Nanobody side chains on a helical face of FAM136A

This site on protein FAM136A, from Onchocercidae, asks a binder to cover nonpolar side chains spread over several helices while also accommodating the charged and amide groups among them. Burying greasy surface is generally favorable, but a polar group that loses its water needs a new partner. All structures and binding outcomes here are computed by a model, and none is measured.

Target sequence: MNLPEKRMKEAVDALIDDIDQSYLRGIHKKMFVCSSNCYDRSMNRDIVETCVEDCNKSVKSATGILQKELDNLQAQLNRCGMTCFDKATQKFGPDPAKYTEIQIKEFDEQLLNCACSCVDDHIRLLPNIRKRLIDSYQRFLK

Starting nanobody: QVQLVESGGGLVQPGRSLRLSCAASGYTGFIFRMAWYRQAPGKQRELVASIDVRGGTRYADSVKGRFTISRDNGKNTVYLQMNSLKPEDTAVYYCNVDGSDYWGQGTQVTVSS

Predicted starting complex, target first:
């Protein structure tokens, strides 16, 4: 049986790889070209530093948008997982010290099944996340 | 890939203490329970202690009152404070996440005079 954590990681990595190849590498390349042009030996150090900071804004924004989407997805998964745990606790009782070995097995089976459902539900959100990321990144390329 | 790294084992005299730690890395989902198991030579691996995401604990009868499990939720790290160690506690100690089939190398605890 594939672990739900492995399926989720693979799906998210595939999204990140796609966004990196299709958009982030291009944005990074532009940032490095922009930054290299800031280093004129005749310019004041503060002006060079400000120039580089301005060049970095697009990459900072693009990676920040991706990170925010991933953080929101992780928070949703955590809430789903906590709901799974709380439902199992309602069924088997609040004190794990009182569980029999059979109850521990049943508790764990319920958690695994519920976690698989959480992962499946959240994998289905990835196309929407991808679309939002692409819409945002296309604005950076104009 | 999930990685479990146990540490803190050693050779100690009876009555002394050790503190084991285990860091779980490479996890991208939820960890409902972290646990310590031990395996002495020629014996099956047995549960020592577990702690769940809500702080509920479970201990083997042989270690109750002597061992304390705790976790750091921010770092996916579990600890086992082992007090009043006995020769019978001699084993390789393994940490475990959610009852998974994945096991690290473990950390050796040897209690002898």
């Amino acid at each position: 049986m594939n672990l739900p954590e492995k399926r989720m990681k693979e799906a998210v990595d595939a999204l990140i790889d796609d966004i990196d190849q299709s958009y982030l590498r291009g944005i990074h390349k532009k940032m490095f070209v922009c930054s290299s042009n800031c280093y004129d030996r005749s310019m004041n150090r503060d002006i060079v530093e400000t120039c580089v900071e301005d060049c970095n804004k697009s990459v900072k924004s693009a990676t920040g948008i991706l990170q925010k989407e991933l953080d929101n997805l992780q928070a949703q998964l955590n809430r789903c997982g906590m709901t799974c745990f709380d439902k199992a606790t309602q069924k088997f009782g609040p004190d794990p010290a009182k569980y029999t070995e059979i109850q521990i097995k049943e508790f764990d089976e319920q958690l695994l099944n519920c976690a698989c459902s959480c992962v499946d539900d959240h994998i289905r959100l990835l196309p929407n996340i991808r679309k939002r990321l692409i819409d945002s990144y296309q604005r950076f390329l104009k | 890939q999930v990685q479990l790294v146990e540490s803190g084992g050693g050779l100690v005299q009876p009555g002394r203490s050790l503190r084991l730690s285990c860091a779980a890395s490479g996890y991208t989902g939820f960890i409902f329970r972290m646990a310590w198991y031990r395996q002495a030579p020629g014996k099956q691996r047995e549960l020592v202690a577990s702690i769940d995401v809500r702080g509920g604990t479970r201990y083997a009868d042989s270690v109750k009152g002597r061992f304390t499990i705790s976790r750091d939720n921010g770092k996916n790290t579990v600890y086992l404070q082992m007090n009043s160690l006995k020769p019978e506690d001699t084993a390789v100690y393994y940490c475990n996440v959610d009852g998974s089939d994945y096991w690290g190398q473990g950390t050796q605890v040897t209690v002898s005079s």

Residues are numbered sequentially along each chain, without an antibody numbering scheme, and every swap is in the binder. At the start, the binder's CDR1 loop places F30 and F32 around target G81, with Y27 against target E5 and R33 paired with target D108. In CDR2, binder D52, V53 and R54 gather around target F85, while binder R58 reaches toward target P96. This design is the initial running best.

The first candidate combines G29H in CDR1 with G56D in CDR2. Binder G29 only grazes target E5, Q74 and N78, and binder G56 just brushes target P96. Predicted binding is much weaker, and the model cannot place the nanobody reliably. Glycine fits tight spaces and unusual backbone turns, so either loop may need it, but the pair does not show which.

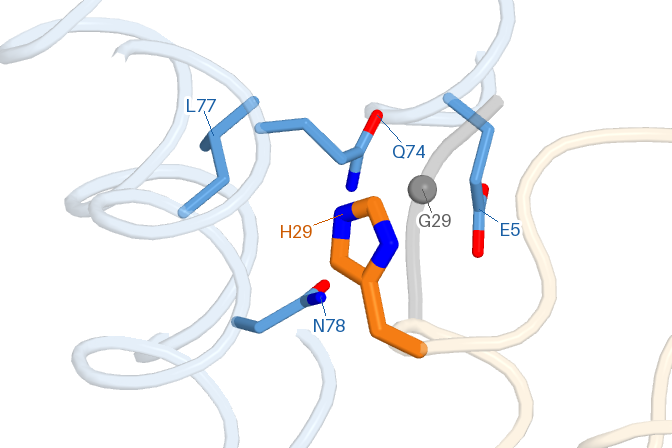
G29H beside target E5, Q74, L77 and N78, with the old residue in gray, the new one in orange and target residues in blue. The close-ups each come from a single predicted structure, whose polar contacts are dashed; the text counts only contacts that most of the models share.

G56Q changes only the CDR2 glycine near target P96. This candidate is a far poorer predicted binder, with no dependable bound arrangement. So faint an original contact does not explain the loss, which may instead reflect crowding or a change in loop shape.

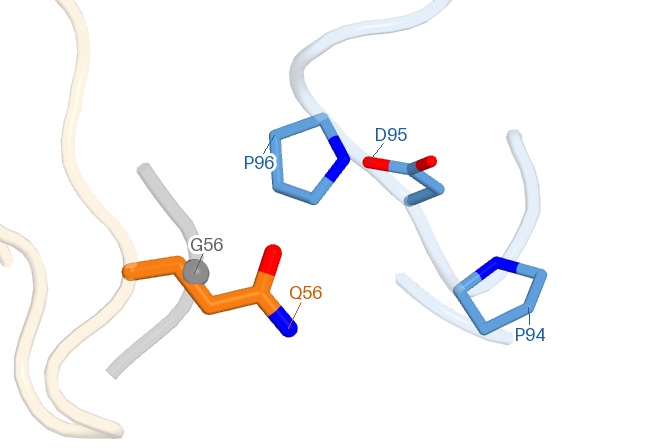
G56Q with target P94, D95 and P96.

In CDR1, T28E replaces a threonine that lightly touches target E5, K9 and Q74. The swap is predicted to be neutral and is not kept. The glutamate rests against target K9 without forming a salt bridge. Any attraction to the lysine may be offset by the nearby acid of target E5.

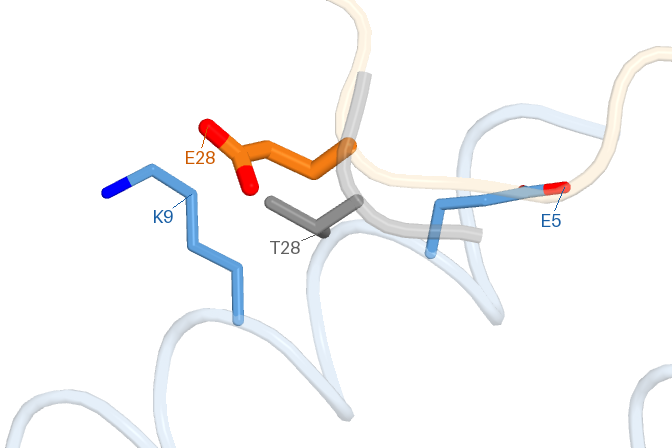
T28E near target E5 and K9.

The next candidate pairs G56S with R58N. Alongside the glycine's light contact, binder R58 hydrogen bonds to the backbone of target P96 and Y99 and lies against target I104. The pair underperforms in silico, and its placement is uncertain. Asparagine is probably too short to reproduce the arginine's contacts, though losing the glycine could also account for the decline.

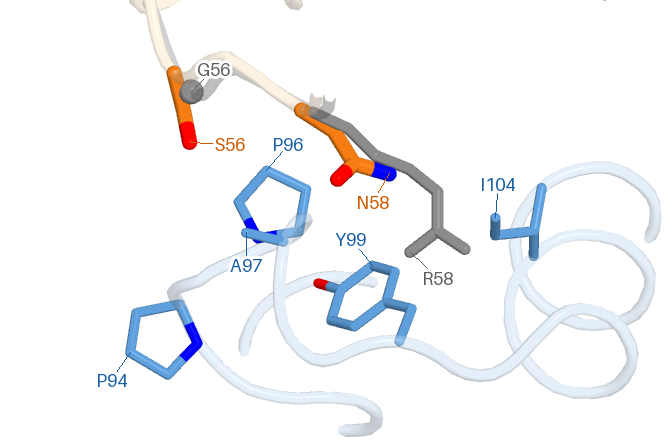
G56S and R58N with target P96, A97, Y99 and I104.

T28D and R54F alter the lightly engaged threonine and a CDR2 arginine that lies across target M82 and F85 and forms a salt bridge with target D86. The candidate is predicted to bind more weakly. Its new contacts cannot be assigned reliably. Phenylalanine cannot replace the charge pairing, which is a plausible cost, but the aspartate may contribute too.

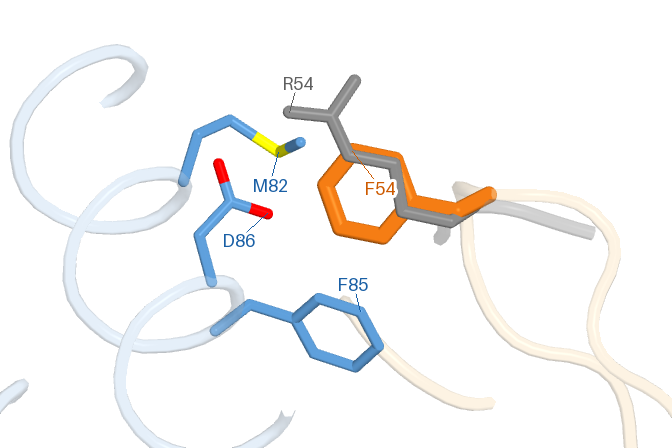
R54F beside target M82, F85 and D86.

V53T exchanges one methyl group for a hydroxyl on the CDR2 valine that touches target M82 and F85. This swap is predicted to be strongly deleterious, and no well-defined complex emerges. Because threonine and valine have nearly the same shape, polarity is the likely problem: methionine and phenylalanine offer a hydroxyl little in return for the water it sheds.

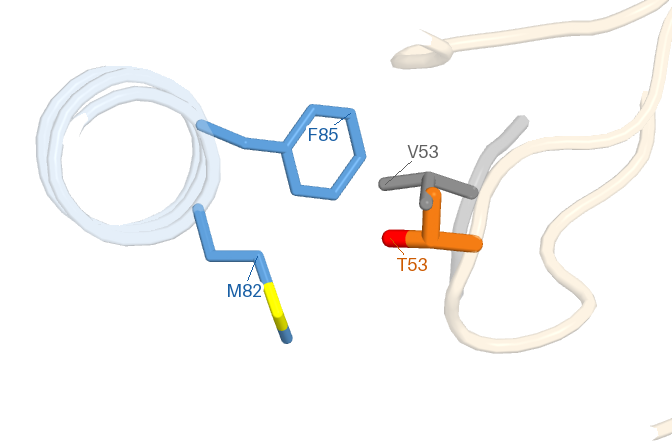
V53T with target M82 and F85.

F30G and F32V change two CDR1 rings together. Binder F30 contacts target L77, G81 and A115, while binder F32 contacts target G81, F85 and L111. Predicted binding is far weaker, with no trustworthy placement. Small residues such as glycine and alanine leave low spots on a helix, and the trimmed loop probably no longer fills them. The cost cannot be divided between the two swaps.

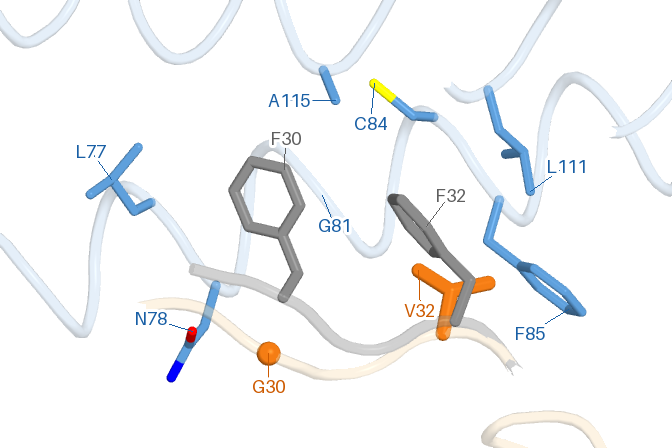
F30G and F32V among target L77, G81, F85, L111 and A115.

R54N and G56Y revisit the arginine paired with target D86 and the glycine next to target P96. This candidate underperforms by a wide margin in silico, and its contacts remain unresolved. Loss of the salt bridge and added bulk at the glycine are both reasonable explanations.

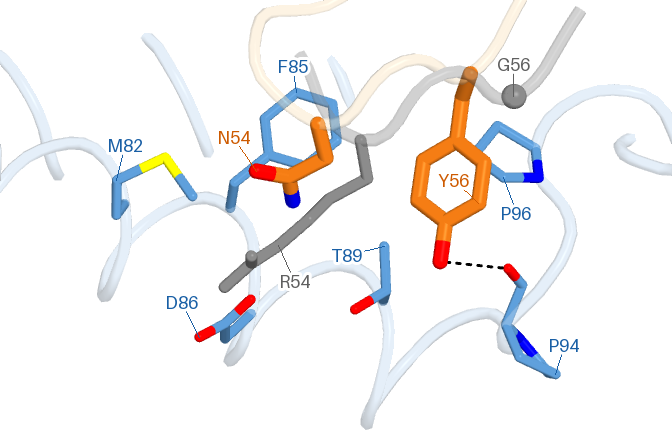
R54N and G56Y with target M82, F85, D86 and P96.

D52R reverses the charge of a CDR2 aspartate that sits against target F85. The nanobody is predicted to bind much more weakly, and the model settles on no clear complex. A long cation may be hard to accommodate in a region that already holds binder R33, R54 and R58. The starting design is still the running best.

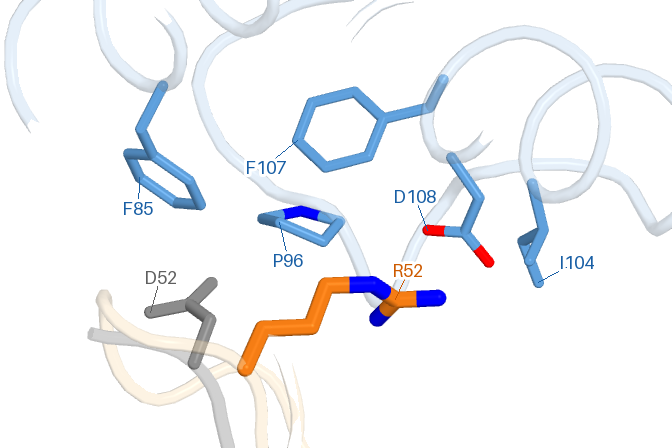
D52R near target F85, P96, I104, F107 and D108.

F32Y adds a hydroxyl to the ring lying on target G81, F85 and L111, and V53L lengthens the side chain on target M82 and F85. Predicted binding is stronger, so both swaps enter the running best. Each new residue keeps its predecessor's partners, and the tyrosine adds a hydrogen bond to the backbone of target G81. Elsewhere, binder R58 gains a hydrogen bond to the backbone of target A97, while binder R54 loses contact with target M82. The benefit may come from the added polar bonds, fuller nonpolar packing or both.

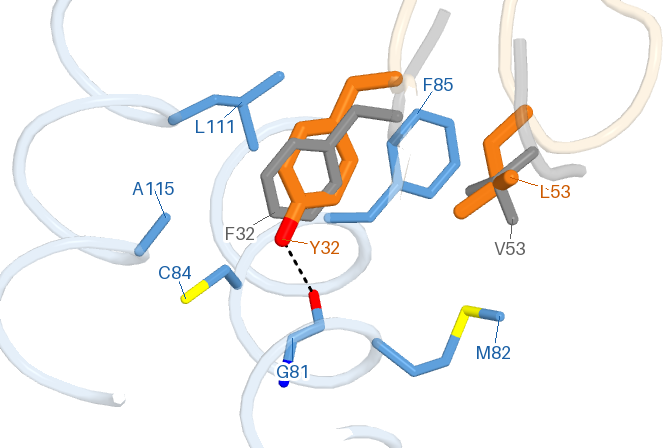
F32Y and V53L with target G81, M82, F85 and L111.

On that background come T28Y and L53I. Binder T28 now makes a backbone hydrogen bond with target E5, and binder L53 rests on target M82 and F85. The candidate is a better predicted binder and becomes the running best. The new tyrosine lies against target K9 and V12, and the isoleucine reaches target G81 as well as M82 and F85. The nanobody also shifts. Its G29 trades a backbone hydrogen bond with target E5 for one with target Q74, and its F30 leaves target M82 for L77 and A115. Binder Y32 loses its bond to target G81 and is now bonded to the backbone of target L111. Broader nonpolar coverage probably helps, although neither swap can take the credit alone.

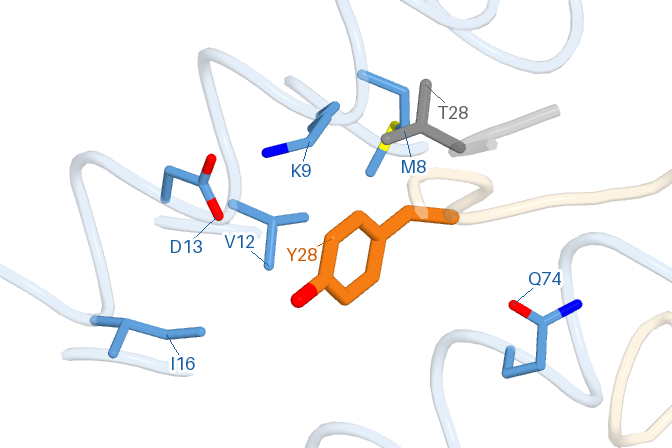
T28Y beside target M8, K9, V12 and Q74.

F30Y puts a hydroxyl on the ring that now contacts target L77, N78, G81, A115 and C118. Predicted binding is much weaker than for the running best. The tyrosine touches only target N78 and M82, and the nanobody moves. Binder G29 loses its bond to target Q74, and binder Y32 loses both its contact with target C84 and its bond to target L111, although binder R58 regains target Y99 and I104. The largely nonpolar pocket seems to have no room or no partner for the hydroxyl.

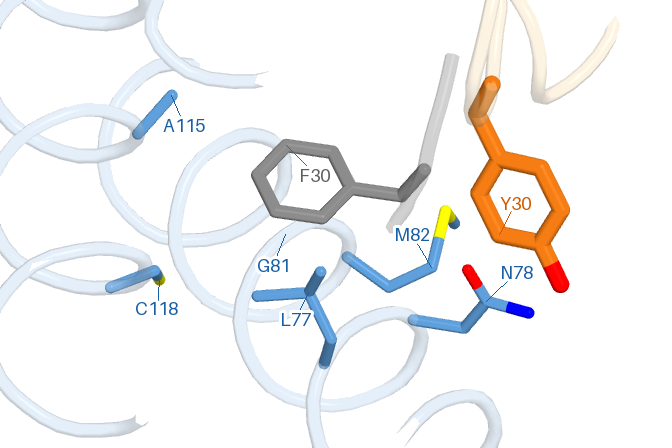
F30Y with target L77, N78, M82, A115 and C118.

Y27H and Y32M replace two CDR1 tyrosines. Binder Y27 leans on target E5, while binder Y32 contacts target G81, C84, F85, L111 and A115 and bonds to the backbone of target L111. Together the swaps are predicted to be highly deleterious, leaving no reliable structure to inspect. Methionine lacks both the flat ring and the hydroxyl, which could explain the result, but an effect of the histidine cannot be excluded.

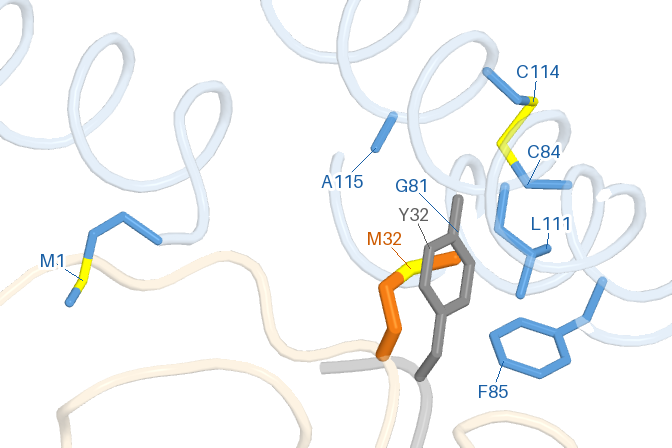
Y32M among target G81, C84, F85, L111 and A115.

Y32I changes that same extensively engaged tyrosine by itself. The result is a much poorer predicted binder. Isoleucine keeps only the contacts with target F85 and L111, and the hydrogen bond is gone. Nonpolar character alone appears insufficient here, probably because a short, branched side chain cannot match the reach of a ring.

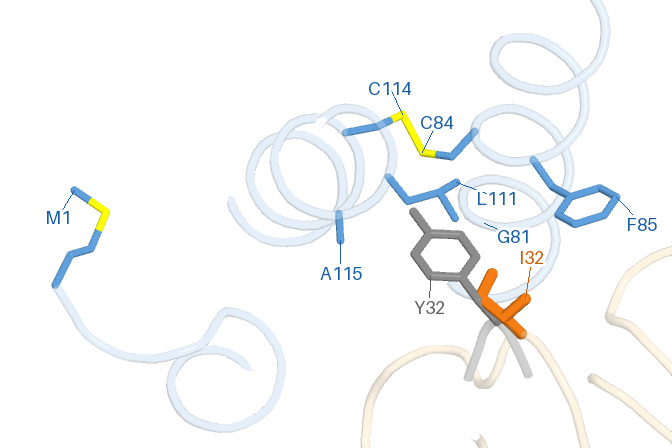
Y32I with target G81, C84, F85, L111 and A115.

R33Y replaces the arginine paired with target D108, and Y102M changes a CDR3 residue with no persistent target contact. Predicted binding is essentially unchanged, and neither swap is carried forward. Binder Y33 settles against target F85, while binder M102 stays unengaged. The new ring contact may compensate for the lost salt bridge.

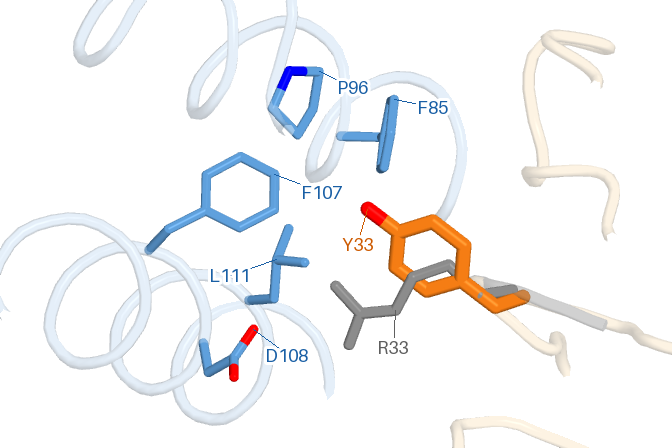
R33Y near target F85, F107, D108 and L111.

F30I returns to the phenylalanine in the pocket formed by target L77, N78, G81, A115 and C118. This candidate is predicted to bind more tightly and takes over as the running best. Isoleucine retains those partners apart from the polar N78, and binder Y28 moves from target K9 to L70 while staying on target V12. A compact aliphatic group may fit the pocket more comfortably than a ring and let the neighboring loop residues settle.

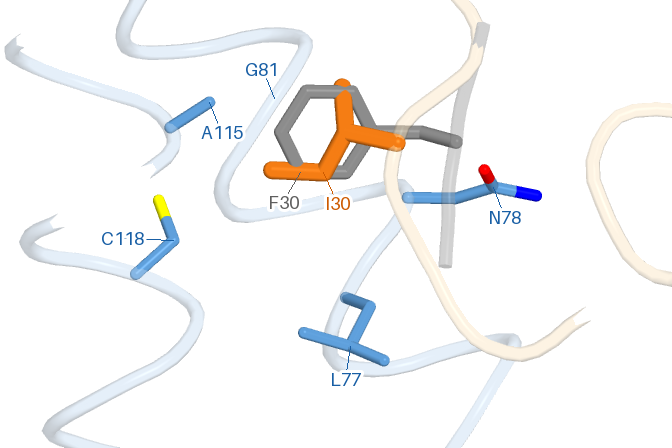
F30I among target L77, N78, G81, A115 and C118.

Y28R and G29D introduce adjacent charges where binder Y28 covers target V12 and L70 and binder G29 makes its backbone bond with target Q74. The pair greatly underperforms in silico. The nanobody adopts a different orientation in which both new residues meet target E5. The arginine forms a salt bridge, while the aspartate makes a backbone hydrogen bond but brings two negative charges close together. That repulsion, the lost nonpolar contacts and the loss of glycine's flexibility may all contribute.

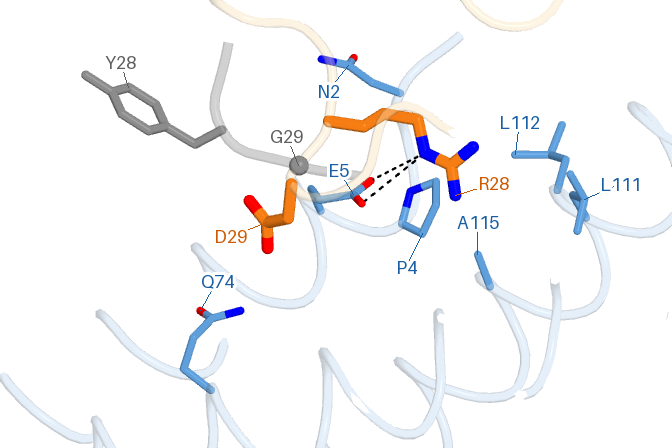
Y28R and G29D with target N2, P4, E5 and Q74.

I53V restores the original valine in place of the isoleucine touching target G81, M82 and F85. Predicted binding is weaker, so the isoleucine stays. Valine holds target M82 and F85 but no longer reaches G81, suggesting that isoleucine's extra carbon fills useful space.

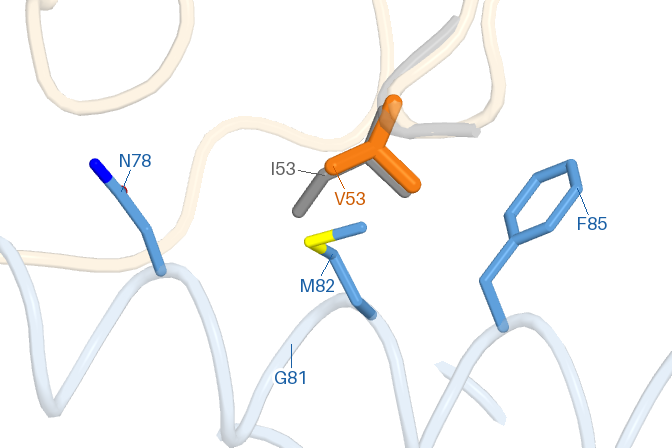
I53V beside target N78, G81, M82 and F85.

The best design overall is the F30I candidate, which differs from the start by T28Y, F30I, F32Y and V53I. Its predicted binding is much stronger than the starting nanobody's, and its interface is modelled with confidence.

Best design: QVQLVESGGGLVQPGRSLRLSCAASGYYGIIYRMAWYRQAPGKQRELVASIDIRGGTRYADSVKGRFTISRDNGKNTVYLQMNSLKPEDTAVYYCNVDGSDYWGQGTQVTVSS

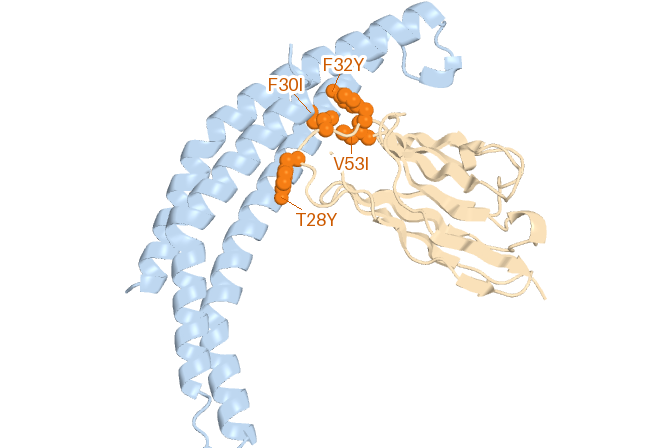
The whole complex, with the target in pale blue, the binder in pale orange and the side chains from T28Y, F30I, F32Y and V53I as orange spheres.

The predictions favor a binder that surrounds target G81 with well-fitted side chains from CDR1 and CDR2. Binder position 30 does best with isoleucine against target L77, A115 and C118; phenylalanine serves less well, and tyrosine is strongly disfavored. Binder position 32 has a different preference, for an aromatic ring across target C84, F85 and L111, where tyrosine can also bond to the backbone. Binder position 53 calls for a nonpolar group on target M82 and F85, with isoleucine preferred to valine and valine much preferred to threonine.

Around this core, the favored design has binder Y27 on target E5, binder Y28 on target V12 and L70, and binder G29 bonded to target Q74. Binder R54 pairs with target D86. Support for these choices comes mostly from paired swaps and is less certain. The binder's framework N73 and N76 meet target N78 and Q74 but are untested, and the salt bridge from binder R33 appears replaceable. The predictions argue against a hydroxyl at binder position 30 or 53, loss of the ring at 32, arginine at 52 and replacement of the glycine at 56.